Side-chain replacements in a minibinder against a bdelloid HMG box protein

An exposed phenylalanine, near the start of a helix, is the most distinctive residue of the binding site on the target, an HMG box domain-containing protein from Bdelloidea. Other aromatic residues, small nonpolar side chains and several arginines and lysines surround it.

Target sequence: MPFVNKQKMPRVSKSPKDPNAPKRPLSTFFLFSQDERPKIKKDNPALSVADIAKLIGERWRSIGEDKKRHYEEKARQEKERYDREVAAYKQQGGGK

Starting binder sequence: SAAMELEKVRQGFIEEKNIAIKLFKKTGSLEFKKLINDYNIIISAIKDYVGEGFPIEDVAEFQQIFLSEQSAELMRVIKRNQ

Co-folded model of the target and the binder:
């Protein structure tokens, strides 16, 4: 069993105090929500914040496999961007 | 942690709900009654997302955006009822 050290990942502060710190990667559901929120608002300008949130959740639960894979790929790309930026940030002496 | 971040967001909604309750009692305005219902819907949705196995980190980030928007709506309703 290849048991890799679970705590090898570098820790980068997400503090608002360091504007040079890399932005945390967007997650799959969050990427979907960002796309859906303006579509729902455009089609339903009278919906409340609560109704929009509920509808996004409903659409995510019924998401098709192709569309789900699309957002999984986008999230992977965000993770790769973040990892690259963290490495660069640490080489510049950030996160100390 | 993601769990702590989600709890902070959830408490944010509860605190704003309590403000809307107080202002509904003070003013009688049905706009605050509607806000109370909206807060209940959002708080219930957080529980549902977690129970359905959504990643806690995703729920926290998603709900933080809605907390910001809901706070702005609360402020608009407050100003309209001054």
């Amino acid at each position: 069993m290849p048991f890799v050290n679970k705590q090898k990942m570098p820790r980068v502060s997400k503090s608002p105090k360091d504007p040079n710190a890399p932005k945390r990667p967007l997650s799959t559901f969050f990427l979907f929500s960002q796309d859906e929120r303006p579509k729902i608002k455009k089609d339903n300008p009278a919906l409340s914040v609560a109704d929009i949130a509920k509808l996004i959740g409903e659409r995510w639960r019924s998401i098709g496999e192709d569309k789900k894979r699309h957002y999984e790929e986008k999230a992977r790309q965000e993770k790769e961007r973040y990892d690259r930026e963290v490495a660069a940030y640490k080489q510049q002496g950030g996160g100390k | 942690s993601a769990a702590m971040e989600l709890e902070k967001v959830r408490q944010g909604f509860i605190e704003e709900k309590n403000i809307a309750i107080k202002l509904f009692k003070k003013t009688g305005s049905l706009e605050f009654k509607k806000l109370i219902n909206d807060y209940n819907i959002i708080i219930s949705a957080i529980k549902d997302y977690v129970g359905e196995g959504f990643p806690i980190e995703d729920v926290a980030e998603f709900q933080q955006i809605f907390l910001s928007e809901q706070s702005a709506e609360l402020m608009r309703v407050i100003k309209r009822n001054q």

The binder has 82 residues and meets this phenylalanine, F29, and its surroundings through helix 2, helix 3 and the loop between them. All structures and outcomes are computed, not measured by experiment. Each round modifies the running best and is compared with it.

Round 1. Evaluating K34E, in binder helix 2, suggests poorer predicted binding. The lysine only grazes target S48, and the glutamate variant cannot be placed reliably on the target. So marginal a contact does not explain the cost of reversing the charge. The starting design remains the running best.

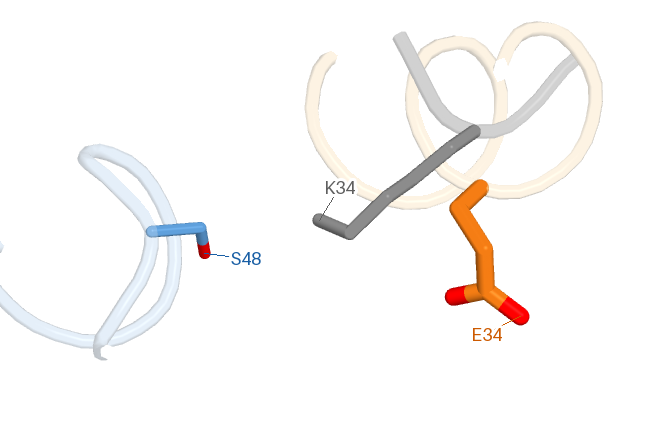
K34E beside target S48, with the old side chain in gray, the new one in orange and the target residue in blue. In every panel, a dashed line is a polar contact in that particular model; the text goes by what most predictions agree on, which may be fewer bonds.

Round 2. With F54I, in the binder loop, interaction with the target is predicted to be strongly favored. Isoleucine rests against target F29 and W60, as phenylalanine does, but the binder shifts position. Since the partners are unchanged, the likely advantage is fit: a compact, branched side chain may settle more easily against the two rings. F54I is carried forward.

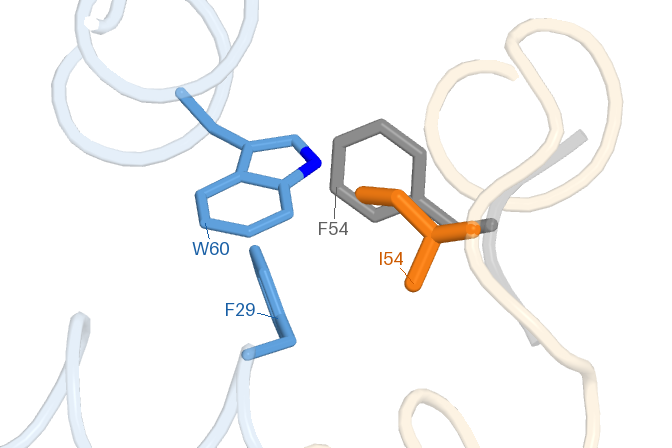
F54I with target F29 and W60, the old binder superposed on the new pose.

Round 3. Calculations indicate that I54Y, at the same loop position, disfavors complex formation. Tyrosine keeps target F29 but exchanges W60 for F30. As the binder moves, its E52 loses both packing and a salt bridge with target R61, and its D58 stops packing against target S27. A large ring again appears to suit the loop less well than isoleucine, which stays.

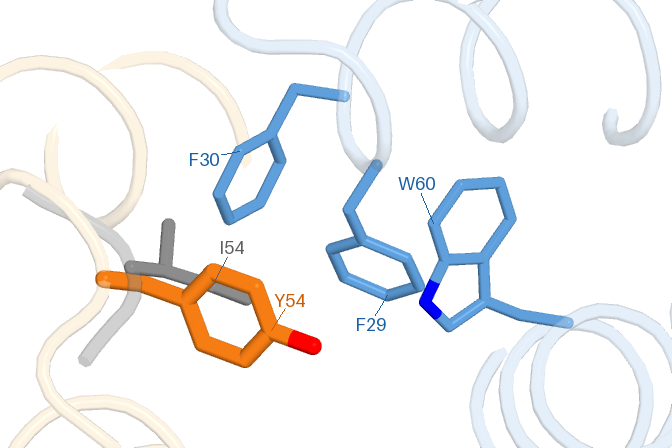
I54Y with target F29, F30 and W60, the old binder superposed on the new pose.

Round 4. This round looks at E16W and I19V in helix 1, together with F62D in helix 3. The prediction is greatly reduced binding. In the running best, binder E16 just brushes target P10 and binder I19 has no consistent partner, whereas F62 lies against target F29, F30, S33 and I56. The variant yields no dependable pose. Burying a carboxylate in that largely nonpolar patch is the likeliest cause, although F62D is not tested alone. None of the three is kept.

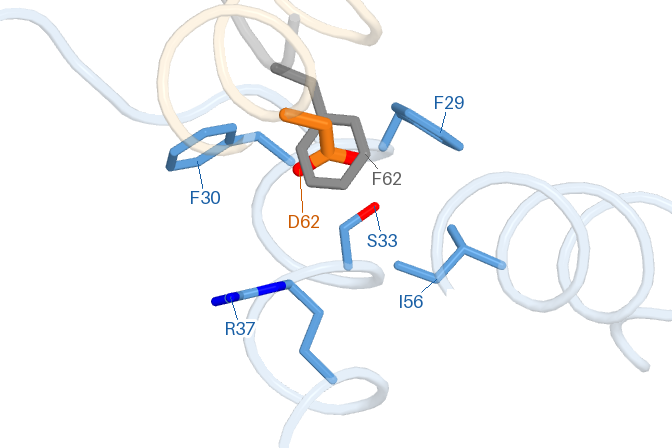
F62D among target F29, F30, S33, R37 and I56, the variant overlaid on the earlier pose.

Round 5. Swapping in A45Y, in helix 2, is expected to leave a weaker binder. Alanine sits against target A53. Tyrosine instead reaches target K54, the pose changes, and binder I41 loses its own contact with that lysine. Two facing alanines allow helices to approach closely, so the ring probably disturbs a snug fit. A45 is retained.

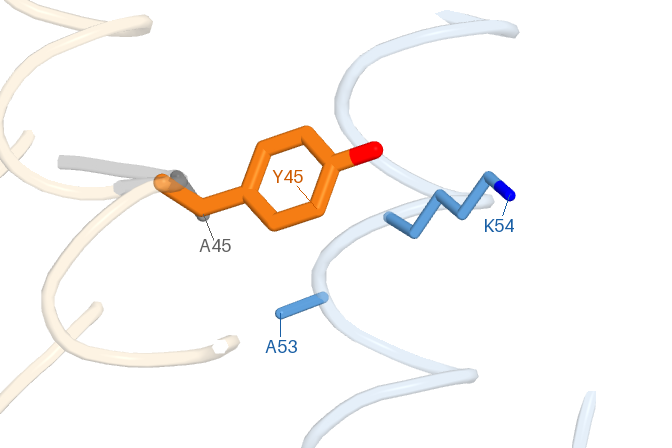
A45Y with target A53 and K54.

Round 6. The K8Y variant, altered in helix 1, is predicted to keep roughly the affinity of the running best. Lysine makes only glancing contact with target S13, while tyrosine leans on target R11 in a shifted pose. Aromatic rings often pair well with arginine, but this peripheral contact brings no evident benefit, and the replacement is not adopted.

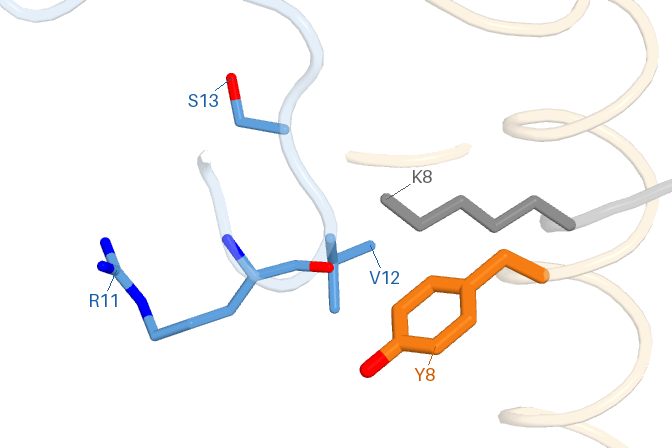
K8Y near target R11, V12 and S13.

Round 7. Evaluating K34Y in helix 2, with E69D and I78T in helix 3, suggests much poorer predicted binding. Binder position 34 gives up its faint contact with target S48, and position 78 has no stable partner before or after. The shorter acid at 69 preserves the salt bridge to target R37 and adds contact with target V49, while in the altered pose binder E61 gains packing against target R24. These contacts do not account for the loss or single out a replacement. All three are dropped.

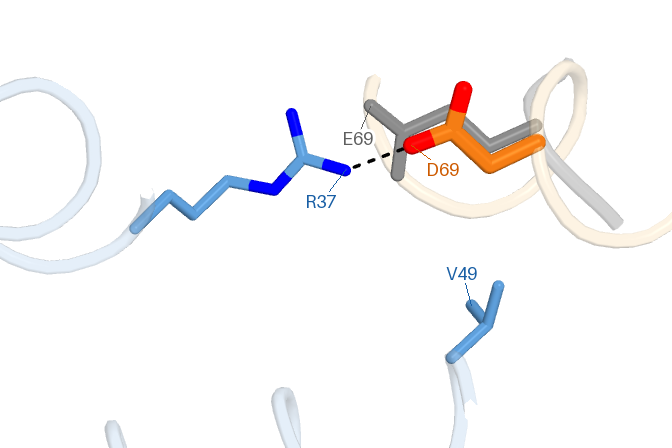
E69D with target R37 and V49.

Round 8. With D58I, in helix 3, the modelled interaction is strongly disfavored. Aspartate hydrogen-bonds to target S27 and nestles against both S27 and F29. The isoleucine variant has no reliable placement. Its side chain cannot form that hydrogen bond and may crowd the serine, either of which could explain the result. D58 stays.

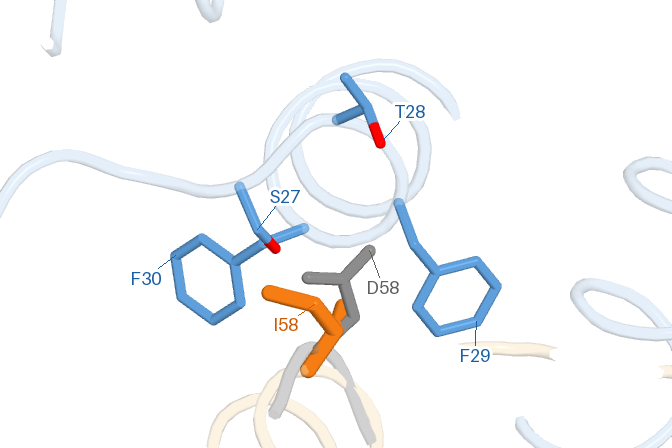
D58I with target S27, T28, F29 and F30, the variant overlaid on the earlier pose.

Round 9. Calculations indicate that F62V, in helix 3, favors complex formation. Valine retains the contacts with target F29, F30 and S33 but no longer reaches I56. The binder repositions, and its F66 takes up contact with target I56. A smaller nonpolar residue thus seems to let the helix seat better while a neighbor covers the vacated surface. F62V joins F54I in the running best.

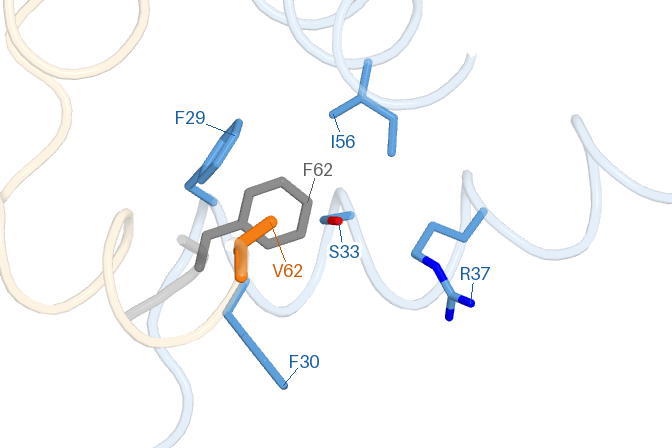
F62V among target F29, F30, S33, R37 and I56.

Round 10. The replacement examined here is E52G, in helix 2, and the prediction is essentially unchanged binding. Glutamate lies along target R61 and forms a salt bridge with it, whereas glycine makes no lasting contact. The ion pair apparently contributes little overall, as is common where water competes for both charges. The running best keeps E52.

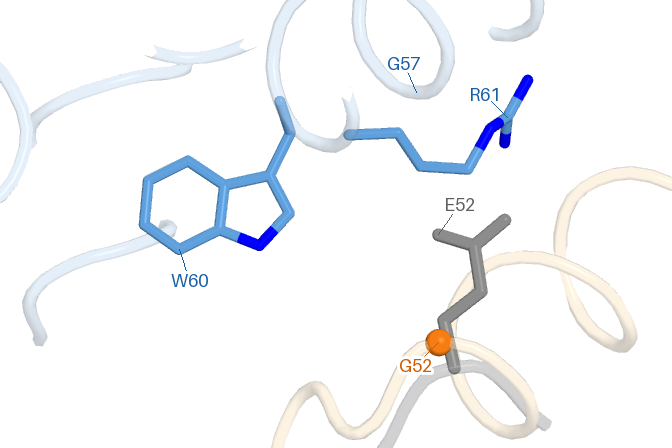
E52G with target G57, W60 and R61.

Round 11. Swapping in D38M in helix 2, with E61Y and Q70F in helix 3, is expected to leave a far weaker binder. Beforehand, binder D38 touches target A50 and binder Q70 touches target V49. Binder E61 forms salt bridges with target R11 and R24 and rests on F30. No trustworthy pose emerges for the variant. Lost charge pairing and added bulk are both plausible causes, but this round cannot separate them. The set is discarded.

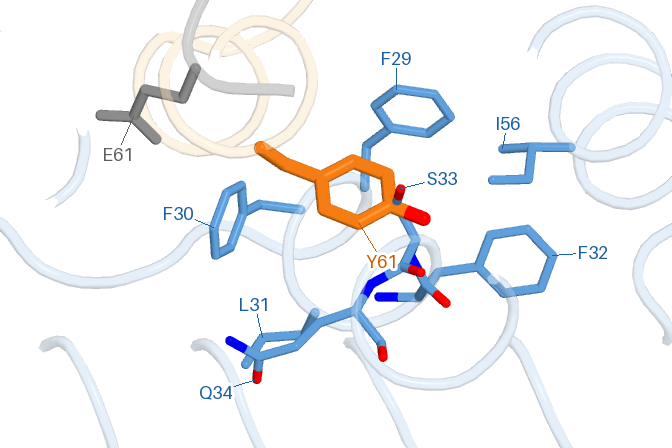
E61Y with target F29 through Q34 and I56, the variant overlaid on the earlier pose.

Round 12. The D58T variant, altered in helix 3, is predicted to have about the same affinity as the running best. Threonine preserves the hydrogen bond to target S27 and sits against F29 and F30. Elsewhere, binder I41 parts from target K54, and binder E69 loses a salt bridge to target K41. Threonine is branched like the isoleucine of round 8, but is smaller and carries a hydroxyl, so its tolerance suggests that position 58 needs a small hydrogen-bonding group. D58 is retained.

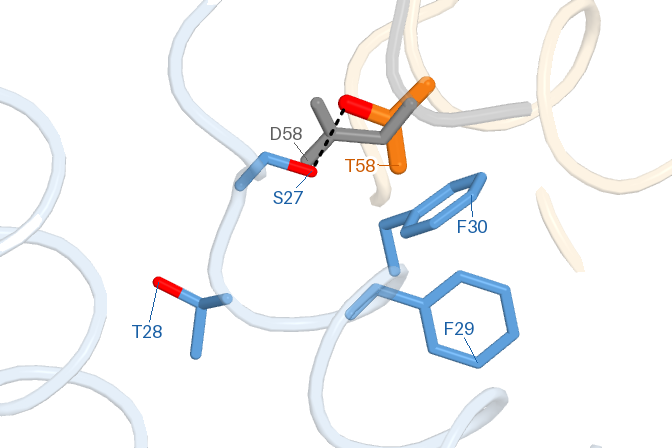
D58T with target S27, T28, F29 and F30.

Round 13. Evaluating Y49V in helix 2, with V62D and F66L in helix 3, points to much poorer predicted binding. In the running best, binder Y49 contacts target F29 and G57 and hydrogen-bonds to the backbone of A53. Binder V62 covers target F29, F30 and S33, and binder F66 spans target R37, V49, A53 and I56. The variant cannot be positioned with confidence. It removes two rings and, as in round 4, puts a charge at 62, probably undermining the nonpolar center of the interface. The individual costs are unresolved, and none of the replacements is kept.

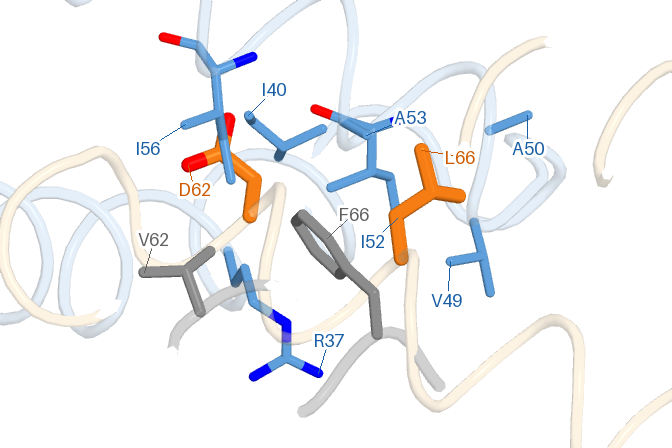
F66L and V62D with target residues including R37, V49, A53 and I56, the variant overlaid on the earlier pose.

Round 14. With Q70F alone, in helix 3, interaction is predicted to be strongly disfavored. Glutamine touches target V49, and phenylalanine extends over both V49 and A50. The pose shifts and binder E69 also meets V49, but binder I42 loses contact with both target residues. The ring appears to displace helix 2 from a surface it already covers. This may contribute to the result of round 11 as well. Q70 stays.

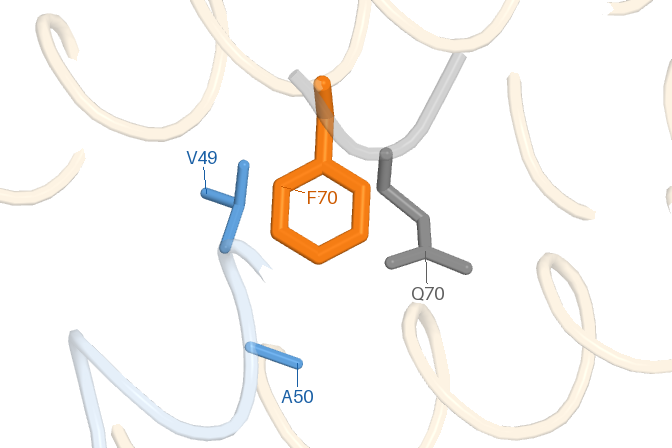
Q70F with target V49 and A50.

Round 15. Calculations indicate that E5S, in helix 1, is about neutral toward complex formation. Neither glutamate nor serine engages the target consistently, as befits a position outside the interface. The running best is unchanged.

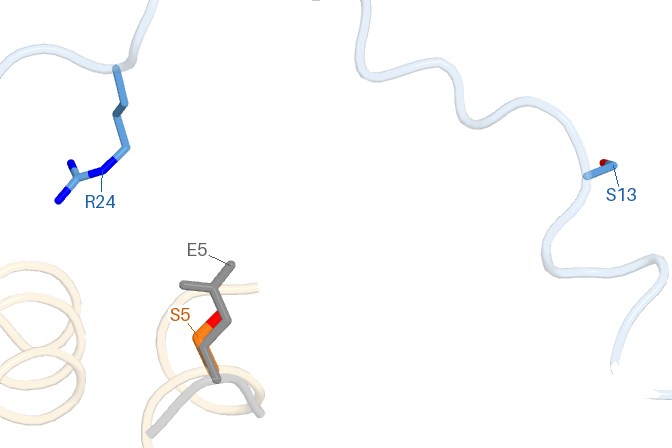
E5S with target S13 and R24.

Round 16. This round combines E52M in helix 2 with E61R and S68N in helix 3. The prediction is enhanced binding. Methionine gives up the salt bridge to target R61 but still lies against it, and also reaches target G57. At binder position 61, arginine forfeits the salt bridges to target R11 and R24 and keeps contact with F30. It also hydrogen-bonds to the backbone of target P25 and runs alongside R24 despite their like charges. Binder position 68 has no regular partner in either form, and binder D58 loses its packing against target S27. The new packing and hydrogen bond may outweigh the lost ion pairs, but no single replacement can be credited. All three are carried forward.

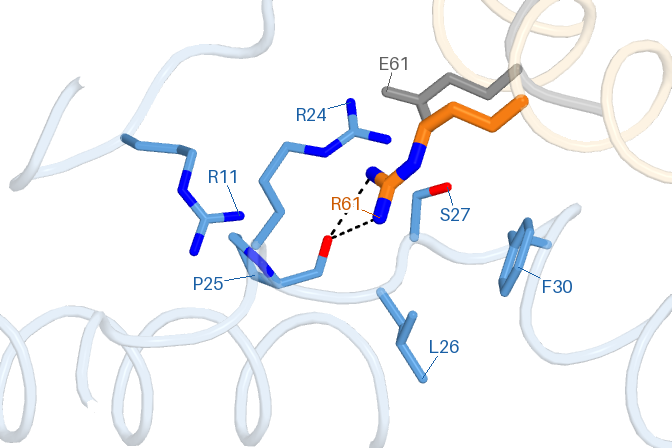
E61R with target R11, R24, P25, L26, S27 and F30.

Round 17. The I42L variant, altered in helix 2, is expected to roughly match the affinity of the running best. Leucine covers target V49 and A50 just as isoleucine does, and binder E69 gains contact with V49. This patch seems to accept either aliphatic shape. I42 is retained.

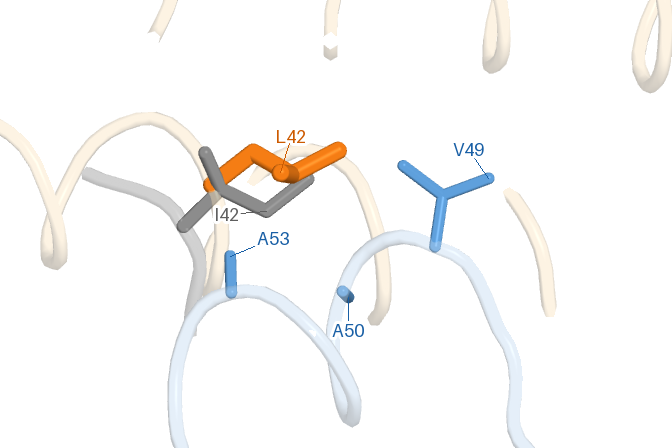
I42L with target V49, A50 and A53.

The best design overall comes from round 16. It carries E52M, F54I, E61R, F62V and S68N, is predicted to bind far better than the start, and has a confidently modelled interface.

Final binder sequence: SAAMELEKVRQGFIEEKNIAIKLFKKTGSLEFKKLINDYNIIISAIKDYVGMGIPIEDVARVQQIFLNEQSAELMRVIKRNQ

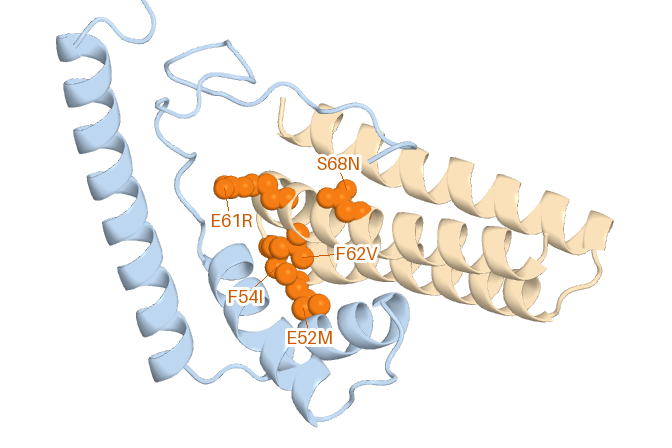
The whole final complex, with the target in pale blue, the binder in pale orange and the side chains that differ from the start as orange spheres.

The predictions favor compact nonpolar side chains against the target's aromatic residues: isoleucine at binder position 54 against F29 and W60, and valine at 62 against F29 and F30. Each outperforms phenylalanine. Binder Y49, I65 and F66 complete this nonpolar face, although none is varied alone. Next to it, position 58 favors a small hydrogen-bonding partner for target S27, either aspartate or threonine.

Over target V49, A50 and A53, the models prefer a close fit, with isoleucine or leucine at binder position 42, alanine at 45 and glutamine at 70. Toward the basic rim, binder E57 pairs with target R24, and binder E69 with target R37 and K41. Not every salt bridge is needed, however, since binder M52 and R61 are favored over glutamates as part of a set with N68.

The predictions argue against aromatic bulk at binder positions 45, 54 and 70, against losing the hydrogen bond at 58, and against glutamate at 34. Combined replacements also caution against an acid at 62. On this target, a larger side chain that gains a contact while dislodging a neighbor tends to lower predicted affinity.